The target is a Phage-Barnase-EndoU-ColicinE5/D-RelE like nuclease 3 domain-containing protein from Clostridia, or possibly one domain of it.

Target sequence: MESRFCTYKRVGYLRRKIASELGIGFTGVIYASPGVLKHIIKRHGKQLDKKTRDGILDRMKKILEEPDYIGIYKNEQGQTAVEFIKTMYTNLLLGVEVDEENEYIYVTTMYPITDKKIANRIYSGKLIEMKSIK

Starting binder sequence: NEEEELREALEEINRVGRPEIAEILREYDDLAGGEEDIDVEIVSYSRRDNDDGEEEWKVRFRVNFEDEDGEPRERNMLIPFTRERPRQ

Structure prediction before any mutation:
């Protein structure tokens, strides 16, 4: 019998280079739920061009494959969150949360970010440029 | 009944999950073969309903396999799944 269960989409992999730089003790697949895709479109869809809205998964994969900046913080619930930023035609921020107990990584959001906000976060030490990591 | 429905769901999850696990292990953990070369056991699961009428499951698998050098390896993996909730 054919099953109706589907896995979430695999959009990236937290590689050792990035995990080590951010102090995360494991590597693993990064998942995107169907719900997060709908959330991004509902909350940020008007800020995204049509090409990005129609190819959200491909955009996530591109950001995670070759981010330009990364950052880590603890959210208000105490969960580890990681930001990936790609500067291209439009600067996009992809947010993930890291469940360290379960070694599980999932996308929480994606939205445009201005050059000014990126620069401010670099100056305050909240973002690291990927080219500076050996 | 509820017990039988759960058993059937876990069997389906195992069936869908085996090829996914094999693909992940081949890409990142040196599995030389395919899904026929791994031993997969469900060790725990959680389930919740979402706002879109779907069940969301997170299933922890214990996976045993041999790497490219023939050494036994064990991984614990949490894999998320969805399916549509039954209609009323």
């Amino acid at each position: 019998m054919e099953s109706r269960f589907c896995t979430y989409k695999r959009v990236g992999y937290l590689r050792r280079k990035i995990a080590s730089e951010l102090g995360i003790g494991f590597t693993g697949v990064i998942y995107a739920s169907p719900g997060v895709l709908k959330h991004i479109i509902k909350r940020h869809g008007k800020q995204l061009d049509k090409k990005t809205r129609d190819g959200i998964l491909d955009r996530m994969k591109k950001i995670l494959e070759e981010p330009d900046y990364i950052g880590i913080y603890k959210n208000e619930q105490g969960q580890t969150a990681v930001e990936f930023i790609k500067t291209m035609y439009t600067n996009l921020l992809l947010g993930v949360e890291v469940d360290e107990e379960n070694e599980y990584i999932y996308v929480t959001t994606m939205y445009p970010i201005t050059d000014k906000k990126i620069a401010n976060r670099i100056y305050s030490g909240k973002l690291i440029e990927m080219k500076s990591i050996k | 009944n509820e017990e039988e429905e759960l058993r059937e769901a876990l069997e389906e999850i195992n069936r869908v999950g085996r090829p996914e696990i094999a693909e992940i292990l081949r890409e990142y953990d040196d599995l030389a073969g395919g899904e026929e070369d791994i031993d997969v056991e469900i060790v725990s699961y959680s389930r919740r309903d979402n706002d879109d009428g779907e069940e969301e499951w997170k299933v922890r698998f214990r996976v045993n396999f041999e790497d490219e050098d023939g050494e036994p390896r064990e991984r614990n993996m949490l894999i998320p799944f969805t399916r549509e909730r039954p209609r009323q």

All structures and binding outcomes here are computed from modeled complexes, and none is measured.

The first trial makes the substitution D29Y at a binder loop position with no stable target contact. When it is introduced, predicted binding improves, and the variant becomes the template, the best design so far. The tyrosine packs against and hydrogen-bonds to the target's Y13, while the binder's Y28 reaches the target's V29. The longer, aromatic side chain probably covers surface that aspartate cannot.

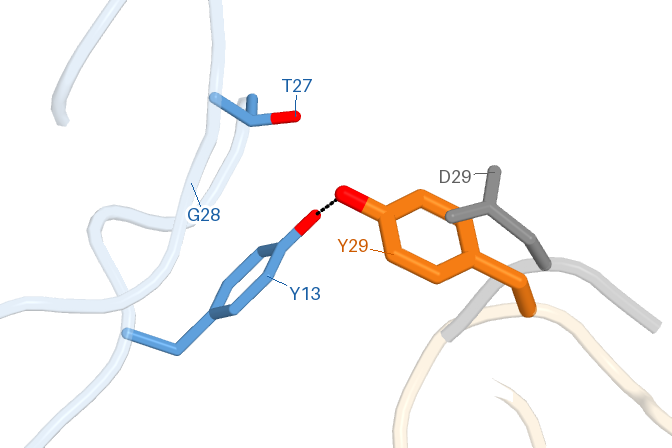
D29Y near the target's Y13, T27 and G28, with the old side chain gray, the new one orange and target residues blue. Each close-up shows one of several predicted models, with close polar atoms joined by dashes; the discussion ignores those that don't recur across predictions.

A9S alters a helix residue resting on the target's F5. When it is introduced, the modeled complex is about as tight as before, and the template stands. Serine keeps the contact, suggesting that either small side chain fits.

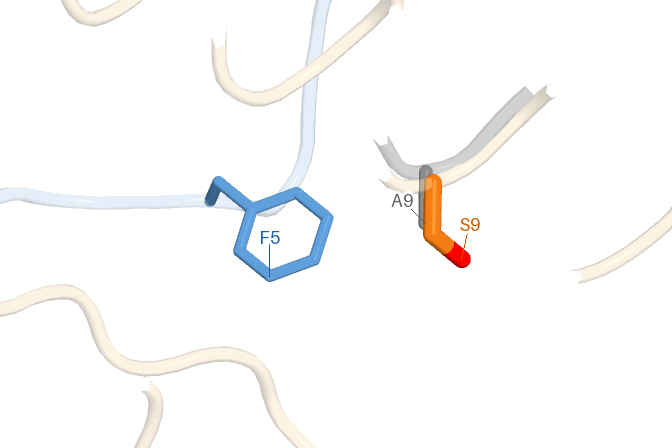
A9S beside the target's F5.

E12M and I24L also fall in the helix. E12 packs on the target's F5 and hydrogen-bonds to its backbone, while I24 lies against the target's R10 and V29. The pair leaves the design a far weaker predicted binder and is discarded. Methionine keeps the packing but loses the hydrogen bond, and leucine touches R10 but not V29. Either loss could contribute.

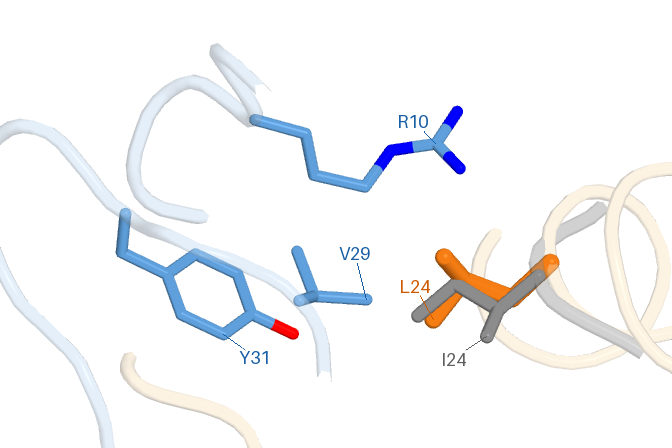
I24L with the target's R10, V29 and Y31.

The next trial combines A9S, R47M, R83A and E84P. The binder's A9 and R83 both touch the target's F5, whereas R47 and E84 have no regular partner. If the binder undergoes these substitutions, its complex is expected to form more readily, and all four enter the template. S9, A83 and P84 now meet the target's R4, as does P86, and the binder's E55 forms a salt bridge with it. Removing R83 may let this like-charged target residue approach, although no substitution is isolated as the cause.

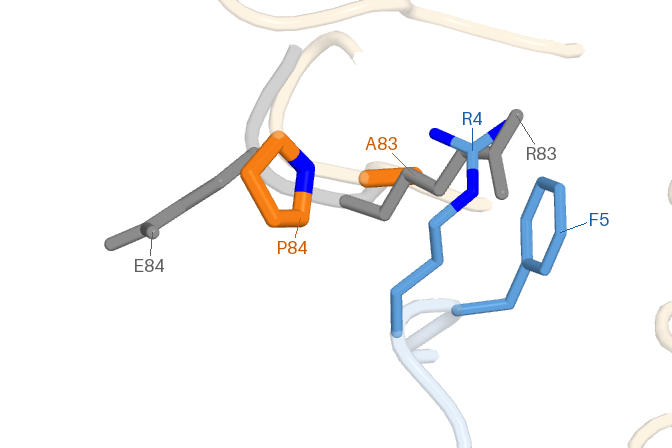
R83A and E84P near the target's R4 and F5.

P19R, in the helix, and E68K, in a loop, replace residues without lasting target contacts. The predicted outcome is a gain of affinity, and both are carried forward. Neither new residue engages the target, so direct contacts do not explain the gain. Elsewhere, the binder's E20 hydrogen-bonds to the target's T7, E27 pairs with its R10, and Y28 reaches its G12, perhaps reflecting a small adjustment of the helix.

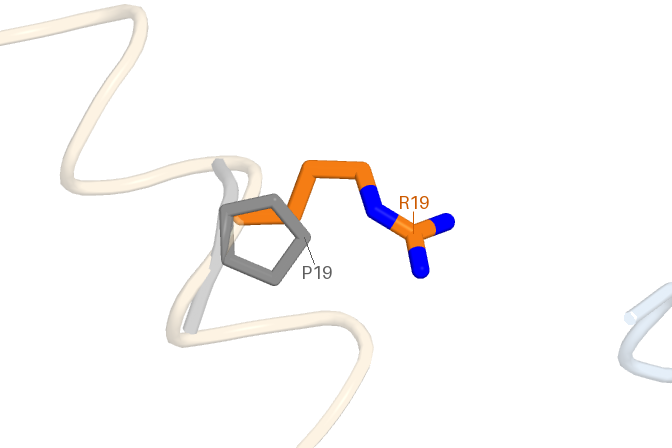
P19R, with no target residue close enough to be drawn.

S9A, P72L, F81L and T82G are tried together. The binder's S9 touches the target's R4 and F5, and P72 has no partner. In the third strand, F81 packs on the target's F5, C6 and T7, while T82 pairs with the backbone of C6 and touches Y8. This variant's engagement with the target is predicted to fade sharply, and it is dropped. A9 loses R4, L81 keeps only T7, and G82 retains the backbone bond alone. The lost aromatic packing and glycine's flexibility in a strand are plausible causes.

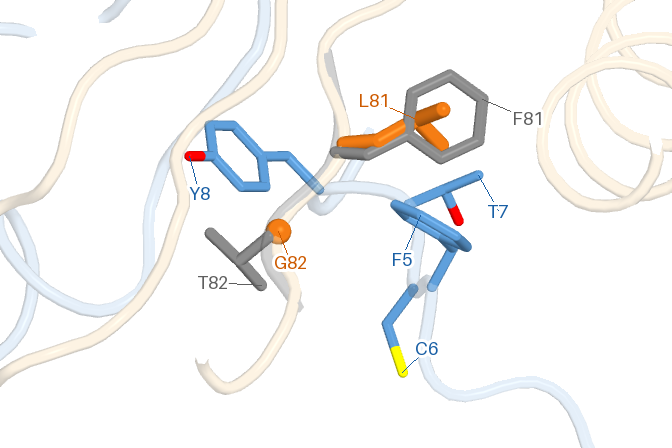
T82G and F81L with the target's F5, C6, T7 and Y8.

N76T changes a third-strand residue that makes no consistent target contact. When it is introduced into the template, predicted binding holds steady, and it is not retained. Threonine also finds no partner, which probably explains the indifference.

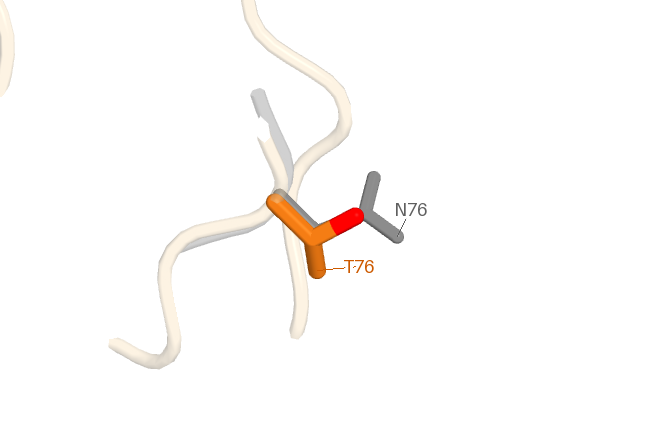
N76T, with no target residue near enough to show.

L78F and P84Y alter a strand residue lying on the target's N102 and Y104 and a loop residue lying on its R4. With both introduced, the computed complex is essentially no different in strength, and the template is kept. Each aromatic residue preserves its predecessor's partners, and Y84 adds backbone pairing with R4, while the binder's K58 loses the target's Y104. These sites seem to accept larger rings without net benefit.

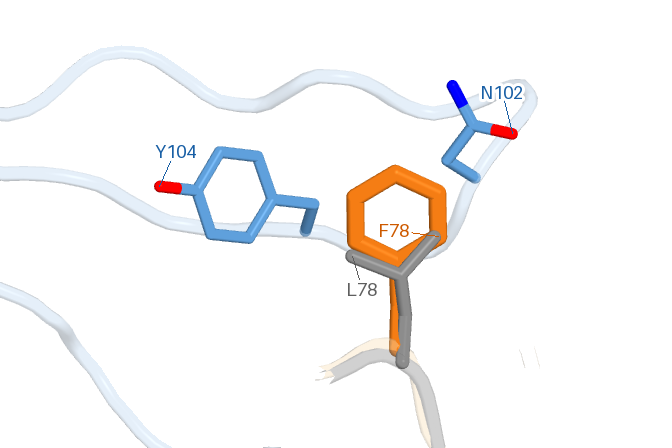
L78F against the target's N102 and Y104.

Y28W and A83V enlarge two contact residues. The binder's Y28 covers the target's G12, Y13 and V29, and A83 touches its R4 and F5. The substitutions leave a weaker binder in the prediction and are set aside. Tryptophan retains only Y13. Valine keeps its partners, but the binder's P80 loses its backbone bond to the target's Y8, and P84 leaves R4. A poorly seated ring or a displaced strand could be responsible.

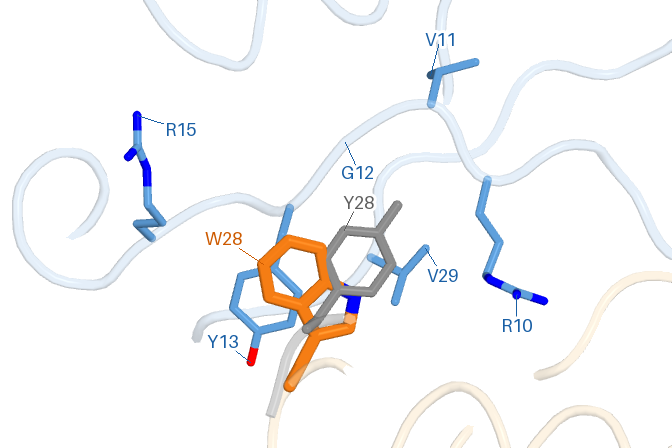
Y28W among the target's R10, V11, G12, Y13, R15 and V29.

S9A, Y29D and P84E restore starting residues, accompanied by T82E. In the template, S9 and P84 contact the target's R4, Y29 its Y13, and T82 its C6 and Y8. If the binder undergoes all four, the complex is expected to form about as readily, so the template stays. D29 loses Y13 and A9 loses R4, but E84 still bonds to R4, and E82 keeps the C6 backbone bond while reaching the target's P34. Given the earlier benefit of D29Y, either something here compensates or the tyrosine matters less in this background.

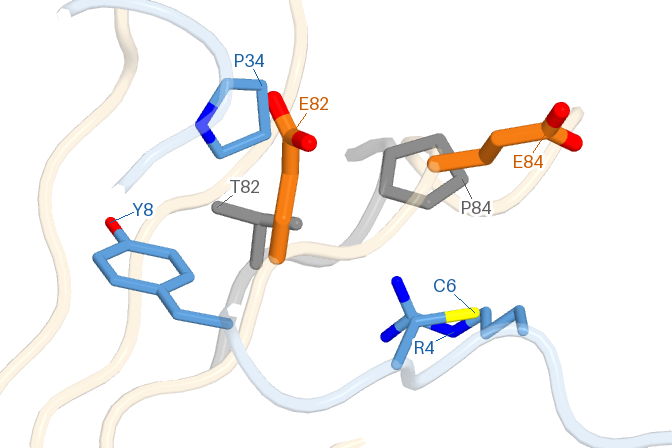
T82E and P84E with the target's R4, C6, Y8 and P34.

I24L is now tried alone, replacing the isoleucine that rests on the target's R10 and V29. The predicted outcome is a loss of affinity, and isoleucine stays. Leucine again misses V29, while the binder's E20 loses its hydrogen bond to the target's T7 and its packing on R10. Because the two side chains are isomers, shape is the likely explanation: branching close to the backbone appears to fill this site better.

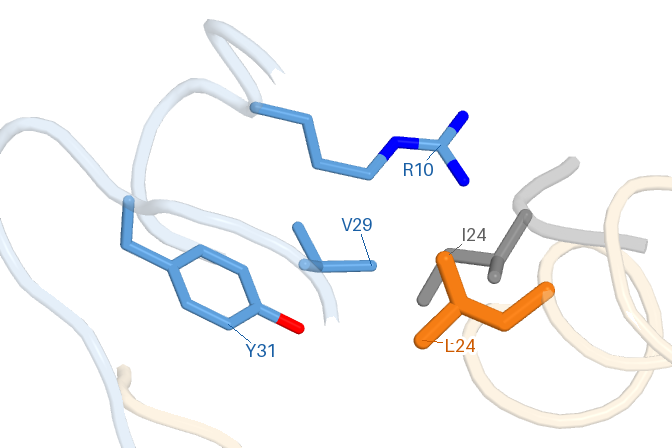
I24L beside the target's R10, V29 and Y31.

I24T, E27Y, R60L and A83V all affect the interface. I24 packs on the target's R10 and V29, E27 forms a salt bridge with R10, R60 hydrogen-bonds to the target's N102, and A83 meets its R4 and F5. The variant's modeled engagement fades greatly, and none is kept. T24 and L60 only graze the target, Y27 finds no partner, and V83 holds its contacts. Threonine branches like isoleucine but is smaller and polar, so branching alone may not suffice, although the lost polar bonds could matter as much.

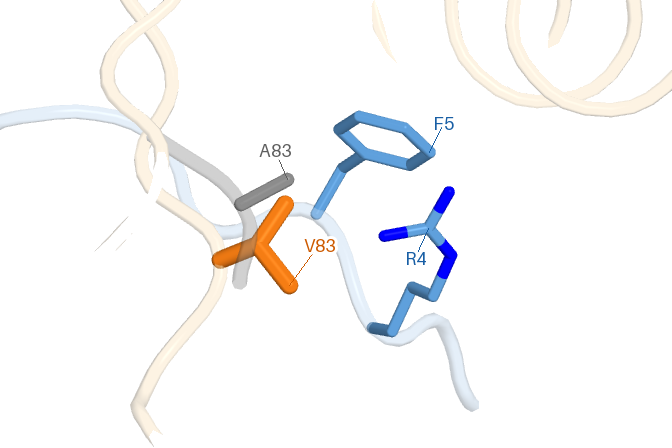
A83V next to the target's R4 and F5.

F65Y adds a hydroxyl to a second-strand residue with no persistent target contact. When it is introduced, predicted binding is about level, and the template is unchanged. Tyrosine gains no partner. The salt bridge between the binder's E27 and the target's R10 disappears without evident cost, suggesting that it is dispensable.

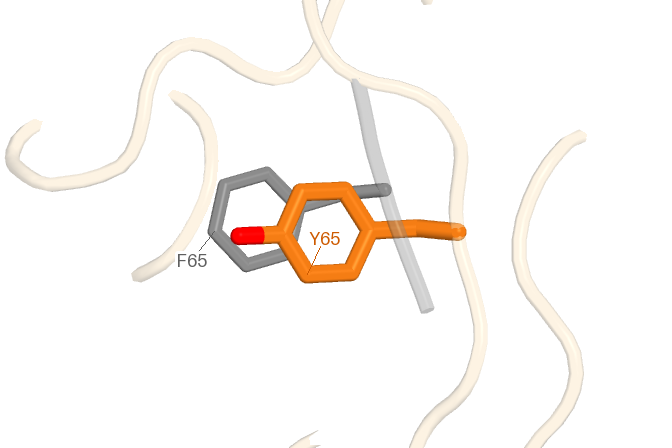
F65Y, with no target residue within drawing range.

Y28R and L78F replace the binder's tyrosine on the target's G12, Y13 and V29 and its leucine on the target's N102 and Y104. When they are introduced, the modeled complex is weaker, and both are discarded. R28 touches only Y13, and the binder's Y29 no longer packs there, whereas F78 keeps its partners. Since L78F was tolerated alongside P84Y, suspicion falls on Y28R. Like tryptophan, arginine fails to reproduce tyrosine's reach to V29.

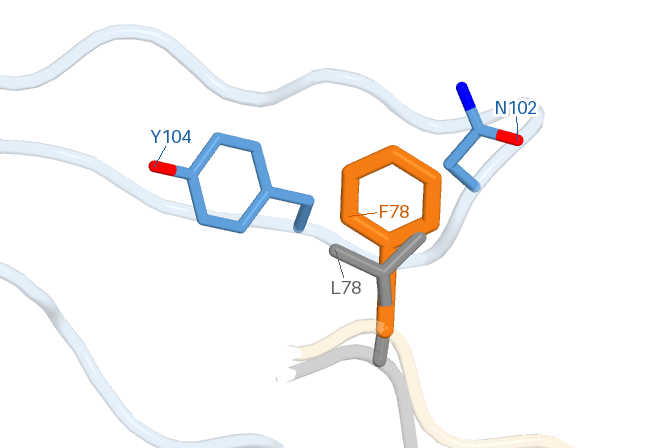
L78F with the target's N102 and Y104.

R15E, I21L, E54N and R85W involve residues with little hold on the target. The binder's R15 brushes the target's M1 and S3, R85 brushes its R4, and I21 and E54 have no regular partners. The substitutions leave a stronger predicted binder, which becomes the template. Of the four, only W85 contacts the target, packing on C6, K9 and P34, and the binder's P86 also reaches P34. The broad indole ring probably extends the nonpolar interface, though its contribution is not isolated.

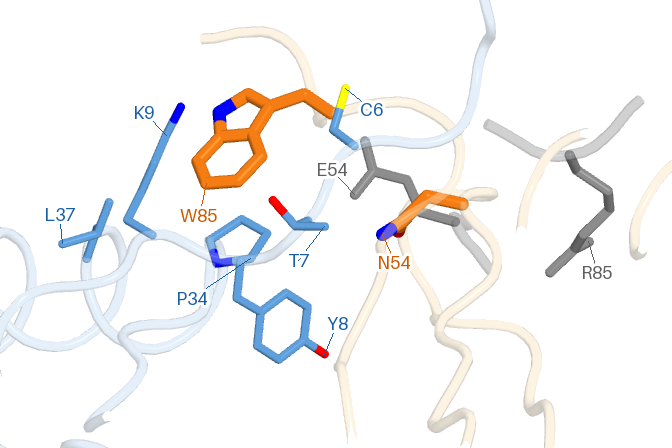
R85W and E54N, with the old binder laid onto the new pose, and the target's C6, T7, Y8, K9, P34 and L37.

E20Q, Y28A, D52E and A83T are introduced together. E20 hydrogen-bonds to the target's T7 and Y31 and forms a salt bridge with its R10. Y28 packs on the target's Y13 and V29, D52 pairs with its K38, and A83 touches its R4 and F5. If the binder undergoes these substitutions, the complex is predicted to form far less readily, and they are rejected. No reliable binding arrangement emerges, so new contacts cannot be assigned. Losing both the charge of E20 and the ring of Y28 may unseat the helix.

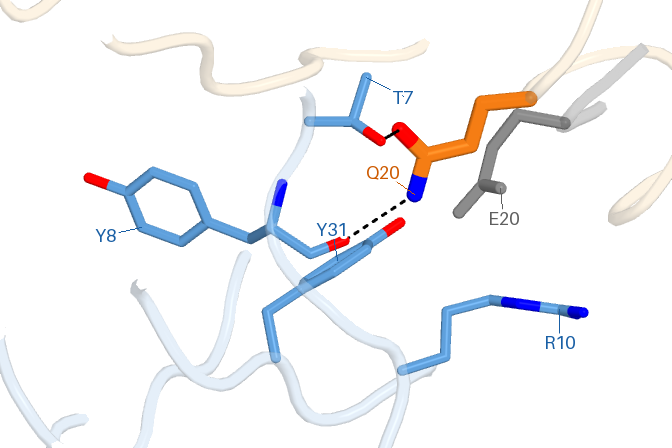
E20Q with the target's T7, Y8, R10 and Y31.

The best design overall carries A9S, R15E, P19R, I21L, D29Y, R47M, E54N, E68K, R83A, E84P and R85W. It is predicted to bind far better than the starting design, with a confidently modeled interface.

Final binder sequence: NEEEELRESLEEINEVGRRELAEILREYYDLAGGEEDIDVEIVSYSMRDNDDGNEEWKVRFRVNFEDKDGEPRERNMLIPFTAPWPRQ

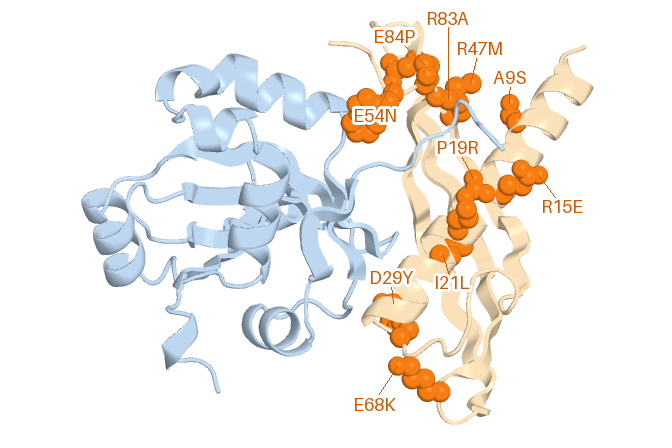
The final complex, with the target pale blue, the binder pale orange and side chains that differ from the start as orange spheres.

For this target, the predictions favor a binder whose strand pairs with the target's C6 and Y8 backbone through positions 82 and 80, with aromatic F81 alongside. The target's F5 is enclosed by F81, W57, I13, E12 and small residues at binder positions 9 and 83. Along the binder helix, the favored residues are acidic E20 and E23 facing the target's R10, isoleucine at 24 reaching its V29, and tyrosine at 28 covering its Y13 and V29. Tyrosine at 29 can help but appears replaceable. At the margins, the better designs place tryptophan at 85 over the target's P34, R60 at its N102, and acidic D52 and E55 at its K38 and R4.

The clearest substitution to avoid is I24L. The predictions also disfavor variants that replace Y28, neutralize E20, enlarge A83, strip the polar groups from E12 or R60, or reduce F81 and T82, although each of these was tried only in combination.